# Shaping a minibinder to a DUF4303 surface

The site on this DUF4303 domain-containing protein from Planctomycetota posed a mixed chemical problem. Aromatic and aliphatic side chains offered surface to bury, but they lay among acidic residues and exposed backbone groups, which give up water readily only for a polar partner. A 64-residue minibinder had to accommodate both.

Target sequence: MFAEIKHLDNTELLTKLQNALRVAISSHFAELTRQFDDVCGYAVCAPATFEHVFPAYQLTSELEANAPGSVGLATYFPPEWQSFGTILFDDSVNSLVSEIANRCWGDDNLESNMIYDAMLDVLIDLKRDGLFGERAINRFVTMWDVGGDESMIIAASEKLNSPDVHTCVRSTFGRNA

Starting binder: GKLPIMSKKFVLFVFKLFQERAKDPKVPEKKRAVVKKYADPIENATSDKEATDLLNDTIDELRQ

A model of the two together, with the target as the first chain:
């Protein structure tokens, strides 16, 4: 099994990761919205060195209970959420992430932006397909890199969120544009 | 710009993932040593800011 993915070139590996991640996100979010009617945030989080990829989500009831009167960060910053780490992506995603990490950790030229962009593209496609809902729910969606900076948060939000949500994200993390 | 302060709870969760990854024998010894170096400081951090700074330092060293 591991020998089979070691022979893939980077393009093939990233494509397999994208396909696995699409299935995993779709399954997780569908189950999440079946269980809860107040999902107000969803994030795919990655460490900067891509050791793991994990989902995080925010419920309106949890936001109101744990950060009443809070502005900005409680809504738009996944480390403030209560539900990270409650579900991890399955082994099909994590096996591919491990092979990518081995290539990055092996002193090869790191192409972390390509890996991040490949995963962000999955989220963009899923939003375009309607997974995260439409006008009736102002759900915040992001791809978040633990080792990234505020410009990465803002750039991901511009591609994943409505103009109204994105305006709030810019107010929270950065300068006016 | 600088990232916002992350909760110590979140920092510990992410660092645990680094520690699980470091168990893989394919991980270079240099990288494994960085994870071992930061384990006690992160566990003993007394504030969210301190935990965040230590995690960022860990990531910076892992990237070298």
């Amino acid at each position: 099994m591991f020998a089979e993915i070691k022979h893939l070139d980077n393009t093939e590996l990233l494509t397999k990761l994208q396909n696995a991640l699409r299935v995993a996100i779709s399954s997780h979010f569908a189950e999440l919205t079946r269980q809860f009617d107040d999902v107000c945030g969803y994030a795919v989080c990655a460490p900067a060195t891509f050791e793991h990829v994990f989902p995080a989500y925010q419920l309106t009831s949890e936001l109101e209970a744990n950060a009443p009167g809070s502005v900005g960060l409680a809504t738009y910053f996944p480390p403030e959420w209560q539900s990270f780490g409650t579900i991890l992506f399955d082994d099909s995603v994590n096996s591919l992430v491990s092979e990518i990490a081995n290539r990055c950790w092996g002193d090869d030229n790191l192409e972390s932006n390509m890996i991040y962009d490949a995963m962000l593209d999955v989220l963009i496609d899923l939003k375009r397909d309607g997974l995260f809902g439409e006008r009736a729910i102002n759900r915040f969606v992001t791809m978040w890199d633990v080792g990234g900076d505020e410009s990465m948060i803002i750039a991901a939000s511009e591609k994943l969120n409505s103009p109204d949500v994105h305006t709030c994200v810019r107010s929270t993390f950065g300068r006016n544009a | 710009g600088k990232l916002p302060i992350m909760s110590k709870k979140f920092v510990l969760f992410v660092f645990k993932l680094f520690q699980e990854r470091a168990k893989d024998p394919k991980v270079p010894e240099k990288k494994r040593a960085v994870v071992k170096k930061y384990a006690d400081p992160i566990e003993n951090a007394t504030s969210d800011k301190e935990a965040t700074d230590l995690l960022n330092d860990t990531i910076d060293e892992l990237r070298q």

All structures and binding effects here were predicted, not measured, and may be mistaken. Each variant was built from the best design so far, the incumbent, and compared with it. Mutated residues always belong to the binder, and their contact partners to the target.

## 1. I5P+F15L

I5, in the binder's opening loop, grazed target F77 and E80, while F15 in helix 1 had no steady partner. The variant was predicted to be a better binder than the starting design and became the incumbent.

Neither position gained contacts, but binder L3 reached target F173, and binder K9 hydrogen-bonded to the Q82 backbone. Proline may have stiffened the loop, although its effect was not separated from that of F15L.

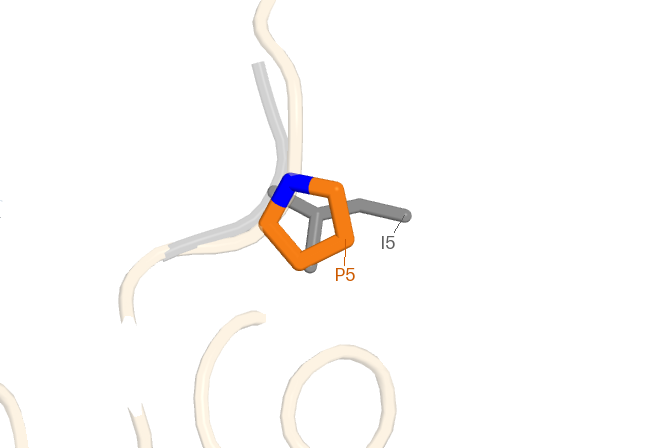
I5P, with the old side chain gray and the new one orange; target residues, blue in close-ups, are too distant to appear here. In every panel, a dashed line is a polar contact in that particular model; a bond that most other predictions lack is treated as absent in the text.

## 2. F13Y+K31R

F13 in helix 1 rested on target F54, F84 and G85, and K31 in helix 2 lay against W105. Predicted affinity improved, and both mutations were kept.

Y13 retained the same partners, while R31 added a salt bridge to target E51. Arginine's flat, charged tip plausibly suited a spot between an acid and an aromatic ring, though either mutation could have contributed.

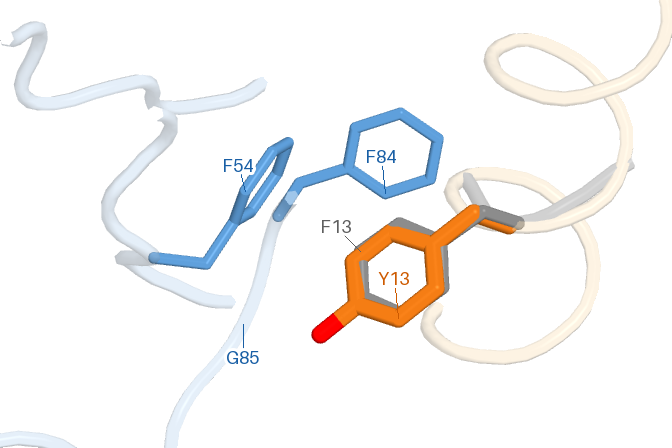
F13Y beside target F54, F84 and G85.

## 3. P28M+R31Q+R63Y

Binder loop residue P28 and R31 both touched target W105, with R31 also pairing with E51. R63 in helix 3 skimmed A48, D145 and G147. Modelled recognition of the target was poorer than in the incumbent.

Y63 met target T49, but M28 only brushed W105, Q31 lacked the salt bridge, and binder R21 left S98. These losses probably outweighed the new contact.

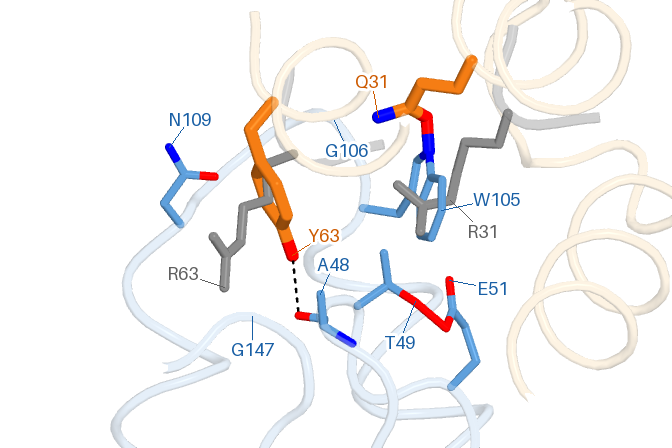
R63Y and R31Q with nearby target residues, including T49, E51 and W105.

## 4. M6I+F10L

M6 in the opening loop and F10 in helix 1 shared target P79 and V146, and F10 also met F54 and F84. Relative to the incumbent, computed binding deteriorated sharply.

No reliable pose emerged, so the new contacts were unknown. The shorter, branched replacements may have fitted this hydrophobic patch poorly.

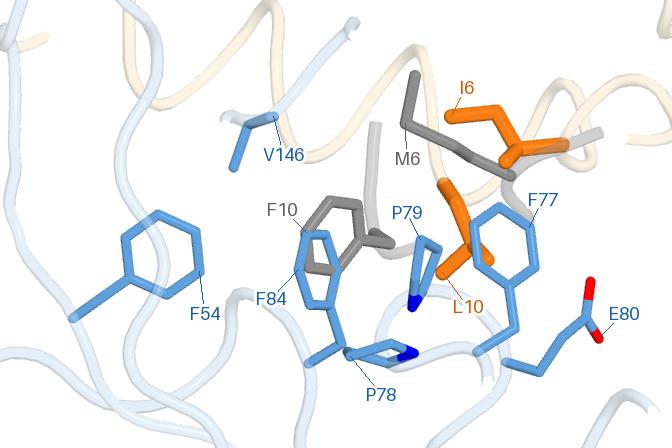
F10L and M6I among target residues including F54, P79, F84 and V146.

## 5. F10M+R21Y

Binder F10 occupied that hydrophobic patch. Further along helix 1, R21 paired with target E51 and hydrogen-bonded to N102 and the S98 backbone. Judged against the incumbent, the predicted hold on the target was far looser.

The binder could not be placed with confidence. Losing the ring at position 10, introducing a rigid one at 21, or both could have been responsible.

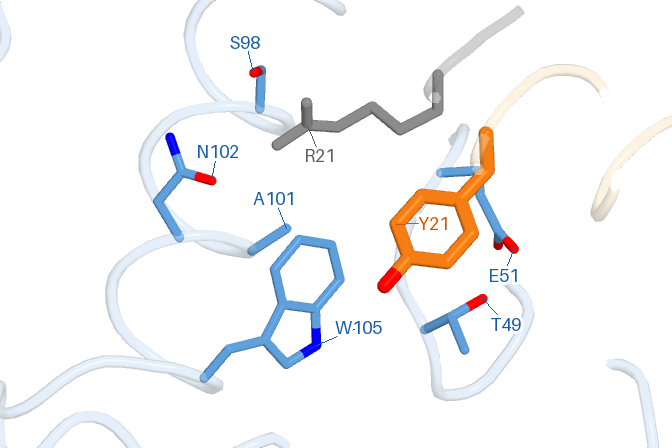
R21Y near target E51, S98, N102 and W105.

## 6. G1S+K2R+N56Y

At the binder's N-terminus, G1 grazed target E150 and K2 had no steady contact. N56 in helix 3 brushed V146. Binding was predicted to improve, and this variant became the incumbent.

S1 and the backbone of R2 both hydrogen-bonded to target E150, while Y56 stayed at the margin. Tethering the chain end was a plausible explanation, but no mutation was tested alone.

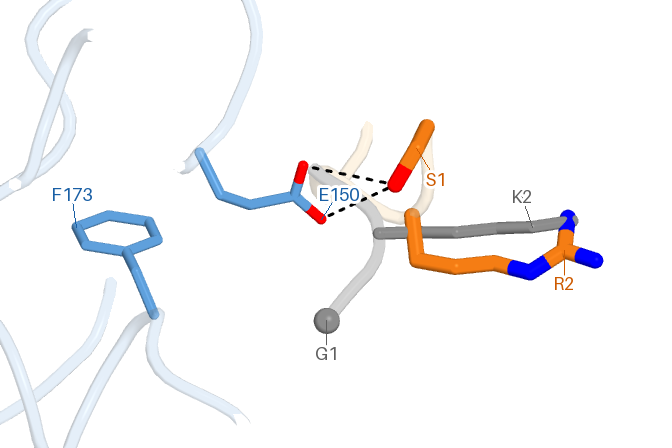
K2R and G1S beside target E150 and F173.

## 7. F18Y+R21E+R31K

F18 in helix 1 touched target P47, R21 bonded to S98 and N102, and R31 engaged E51 and W105. The variant was predicted to be about as good a binder as the incumbent, which stayed in place.

Y18 hydrogen-bonded to the target's P47 backbone, E21 bonded to T49 and H52, and K31 preserved the salt bridge. The new bonds may have offset both the lost ones and the repulsion between binder E21 and target E51.

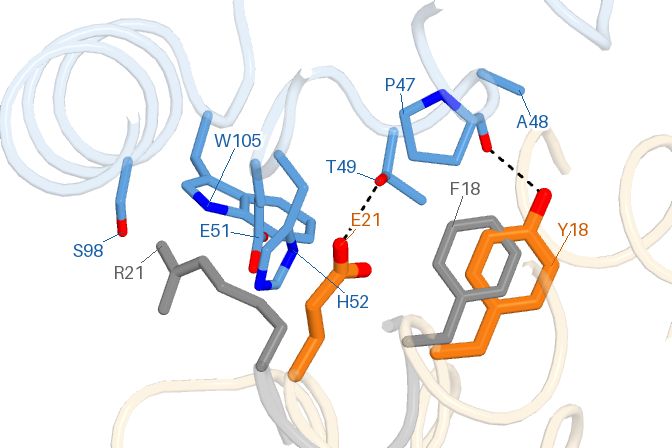
R21E and F18Y with target residues including P47, T49, E51 and H52.

## 8. L3M+D24N

Binder L3 nestled against target D149, E150, I153 and F173, while D24, in the loop after helix 1, skimmed N102. Computed affinity was reduced.

M3 reached target W144 but gave up D149 and F173, and N24 remained peripheral. Branched leucine may have suited this spot better than flexible methionine, although the two mutations were not separated.

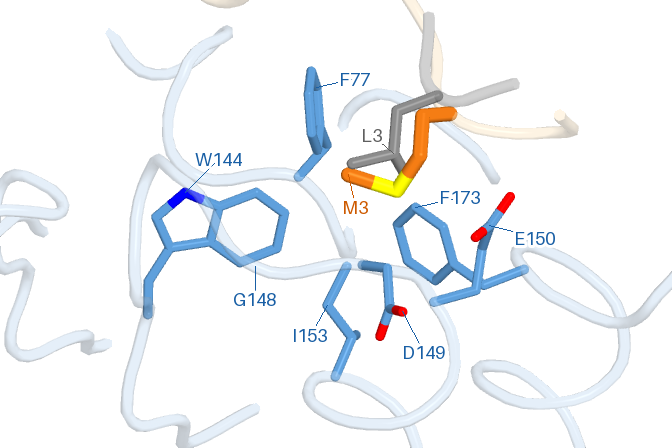
L3M among target residues including W144, D149, I153 and F173.

## 9. P4Y+S7W

In the opening loop, P4 lay against target L73 and F77, and S7 hydrogen-bonded to the P79 backbone through both its main chain and its side chain. Predicted recognition was far poorer than in the incumbent.

There was no trustworthy pose to inspect. Tryptophan lacks serine's hydroxyl, and the two bulky rings may have crowded a closely fitted loop.

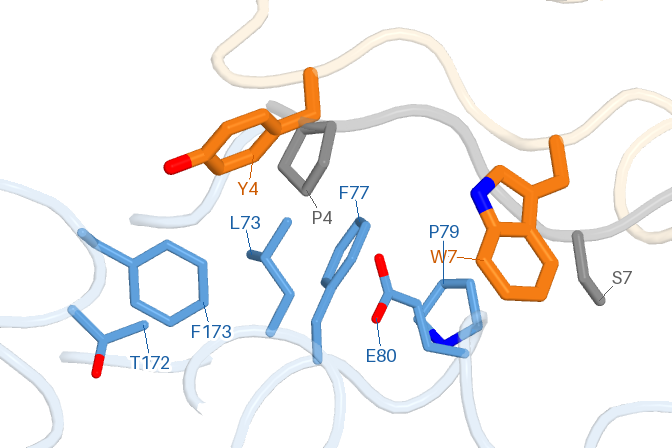
P4Y and S7W near target L73, F77, P79 and F173.

## 10. M6L+R31K

Binder M6 spanned target P79, W144 and V146, and R31 joined E51 and W105. Relative to the incumbent, modelled binding deteriorated greatly.

L6 no longer reached V146, and binder S7 and K9 lost their bonds to the target backbone. K31 traded the salt bridge for a bond to the target's C104 backbone. Since variant 7 had tolerated R31K, a loop unseated by leucine seemed the likelier cause.

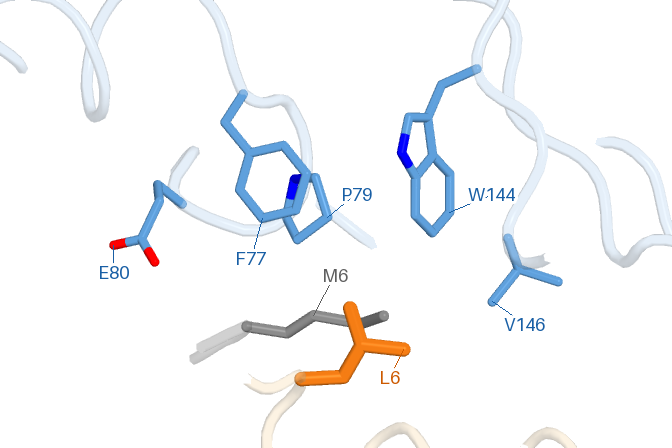
M6L with target F77, P79, E80, W144 and V146.

## 11. P5I+R31K

Binder P5 made only glancing contact with target F77 and E80, whereas R31 held E51 and W105. The variant's computed hold was much looser than the incumbent's.

I5 was equally peripheral, but binder L3 slipped from target I153 and F173. K31 touched F50 and W105 without a salt bridge. A more flexible loop and the missing charge pair may both have mattered.

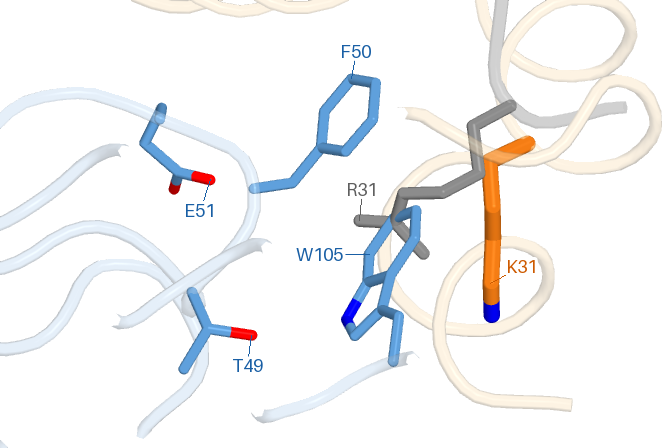
R31K beside target T49, F50, E51 and W105.

## 12. P5M+R31W

The same binder positions changed again: P5 at the edge of target F77 and E80, and R31 against E51 and W105. Predicted binding was severely impaired.

W31 touched both of arginine's partners but could not form a salt bridge. M5 added nothing, and binder L3 again left I153 and F173, suggesting that proline helped position the neighbouring loop residues.

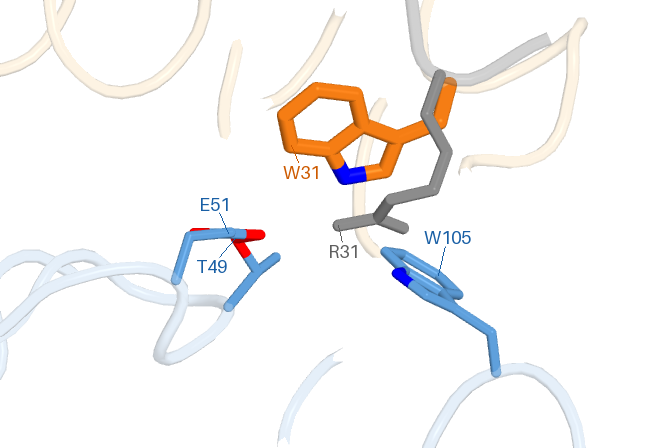
R31W beside target T49, E51 and W105.

## 13. K9L+Y13I+R31K

In helix 1, K9 bonded to the target's Q82 backbone and leaned on F84, while Y13 covered F54 and F84. R31 paired with E51. The variant was predicted to be a far worse binder than the incumbent.

The pose shifted, leaving L9 and I13 without steady partners and binder S7 without its P79 bonds. K31 bonded to the backbone of target C104 and W105. Hydrophobic character alone apparently could not replace lysine's reach and tyrosine's flat face.

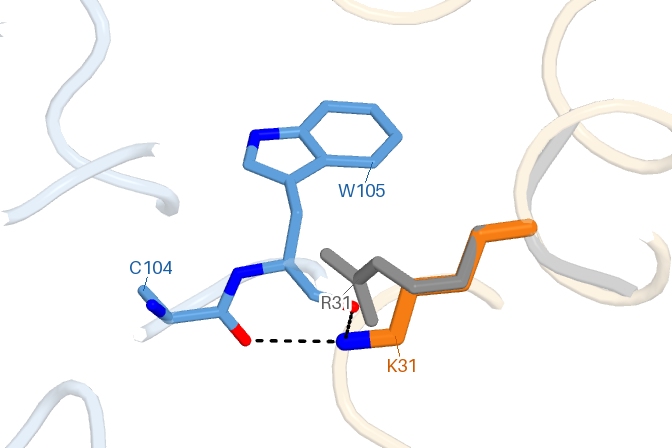
R31K near target C104 and W105, with the old binder laid onto the new pose.

## 14. Y13F+R31K

Binder Y13 rested on target F54 and F84, and R31 on E51 and W105. Expected affinity was reduced.

F13 kept the aromatic contacts and added target G85, while K31 turned to F50 and a salt bridge with D108. That relocation may have been the cost, though the missing tyrosine hydroxyl could not be excluded.

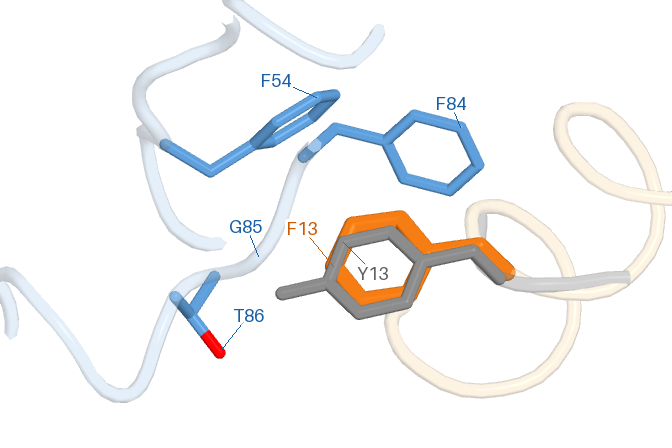
Y13F with target F54, F84, G85 and T86.

## 15. D24N+K26G

In the loop after helix 1, D24 grazed target N102, and K26 lay against it, close to the like charge of target K6. Modelled recognition was about equal to that of the incumbent, which was retained.

N24 brushed target S98, and G26 scarcely reached N102. These side chains probably contributed little, or relief of repulsion balanced the lost contact.

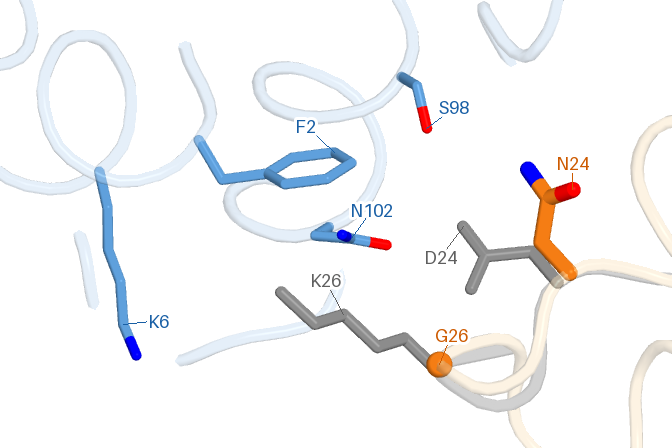
K26G and D24N near target F2, K6, S98 and N102.

## 16. S1M+M6L

Binder S1 hydrogen-bonded to target E150, and M6 covered P79, W144 and V146. Relative to the incumbent, predicted binding deteriorated steeply.

M1 lost the hydrogen bond, and L6 exchanged V146 for F77. As in variant 10, binder S7 and K9 let go of the target backbone, strengthening the inference that methionine at position 6 helped seat this segment.

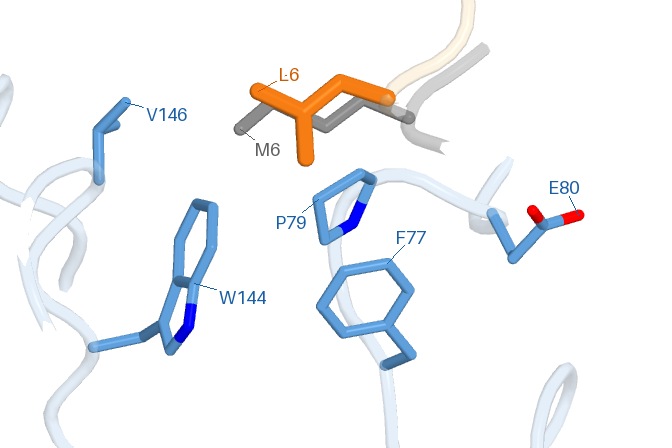
M6L amid target F77, P79, E80, W144 and V146.

## 17. F10Y+Y13M+Y56H

Binder F10 sat among target F54, P79, F84, W144 and V146. Y13 shared F54 and F84, and Y56 skimmed V146 and G147. Judged against the incumbent, the modelled hold was far looser.

H56 bonded to the V146 backbone, but Y10 kept only F84, M13 had no steady partner, and binder M6 and S7 left P79. The nonpolar patch may have rejected a hydroxyl, with the loss of the ring at position 13 adding to the cost.

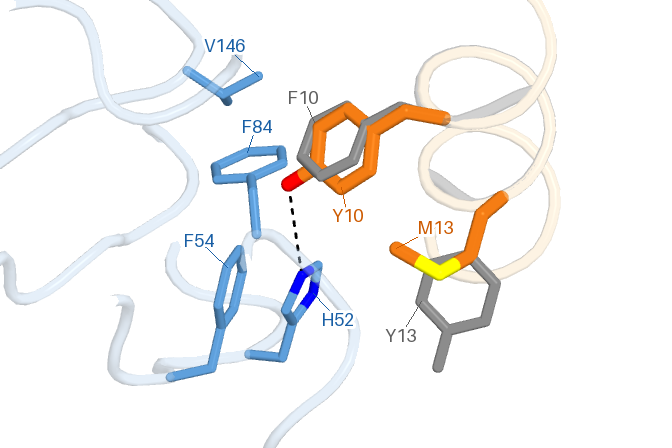
F10Y and Y13M near target H52, F54, F84 and V146, with the old binder laid onto the new pose.

## 18. P4F+M6I+K26R

Binder P4 touched target L73 and F77, M6 spanned P79, W144 and V146, and K26 lay on N102. Computed binding was strongly impaired.

F4 added target F173, and R26 formed a salt bridge with E99. However, I6 missed V146 and binder S7 lost its P79 bonds. As with leucine, a branched residue at position 6 seemed to disturb the loop more than new contacts could repay.

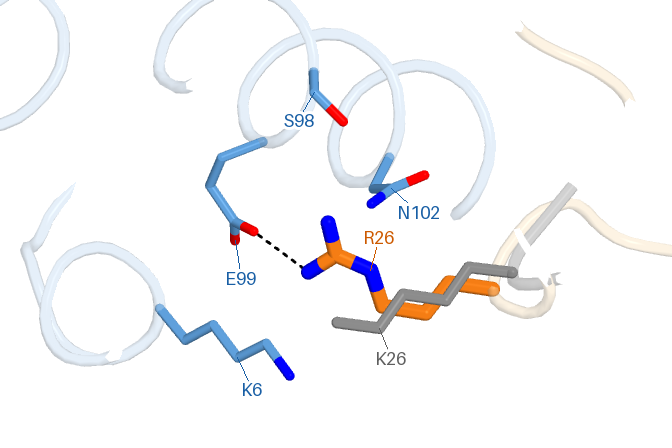
K26R beside target K6, S98, E99 and N102.

## The resulting design

Variant 6 was the best overall, with predicted binding far better than the starting design's and a confidently modelled interface. It carried G1S+K2R+I5P+F13Y+F15L+K31R+N56Y.

Final binder: SRLPPMSKKFVLYVLKLFQERAKDPKVPEKRRAVVKKYADPIENATSDKEATDLLYDTIDELRQ

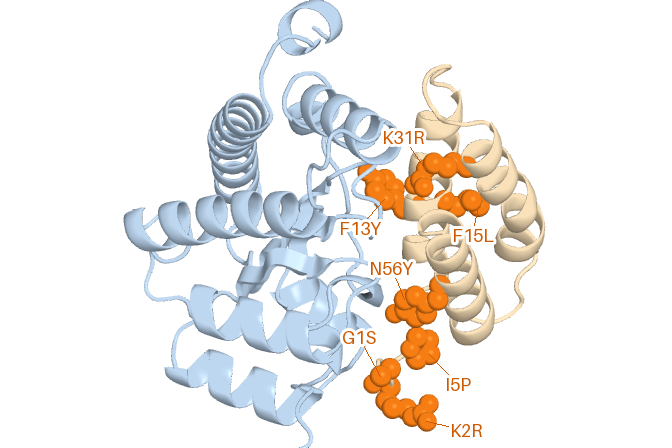
The whole final complex, with the target pale blue, the binder pale orange and side chains that differ from the start as orange spheres.

## What this target wants from a binder

The predictions favored a hydrophobic centre, with unbranched methionine at binder position 6, phenylalanine at 10 and an aromatic ring at 13. Together these covered target F54, P79, F84, W144 and V146. Beside them, the preferred loop had leucine at 3, prolines at 4 and 5, and a small serine at 7 bonding to the target's P79 backbone.

Around that centre, the predictions favored polar partners: serine at 1 for target E150, lysine at 9 for the Q82 backbone, and arginine at 31 for E51 and W105. Position 21 accepted either arginine or, alongside other mutations, a glutamate with different hydrogen bonds. Positions 24 and 26 appeared tolerant.

The changes to avoid were branching at 6, replacing phenylalanine at 10 or proline at 5, bulky rings at 4 and 7, nonaromatic residues at 13, and neutral residues at 31. Because every variant combined mutations, each single-position preference remains an inference.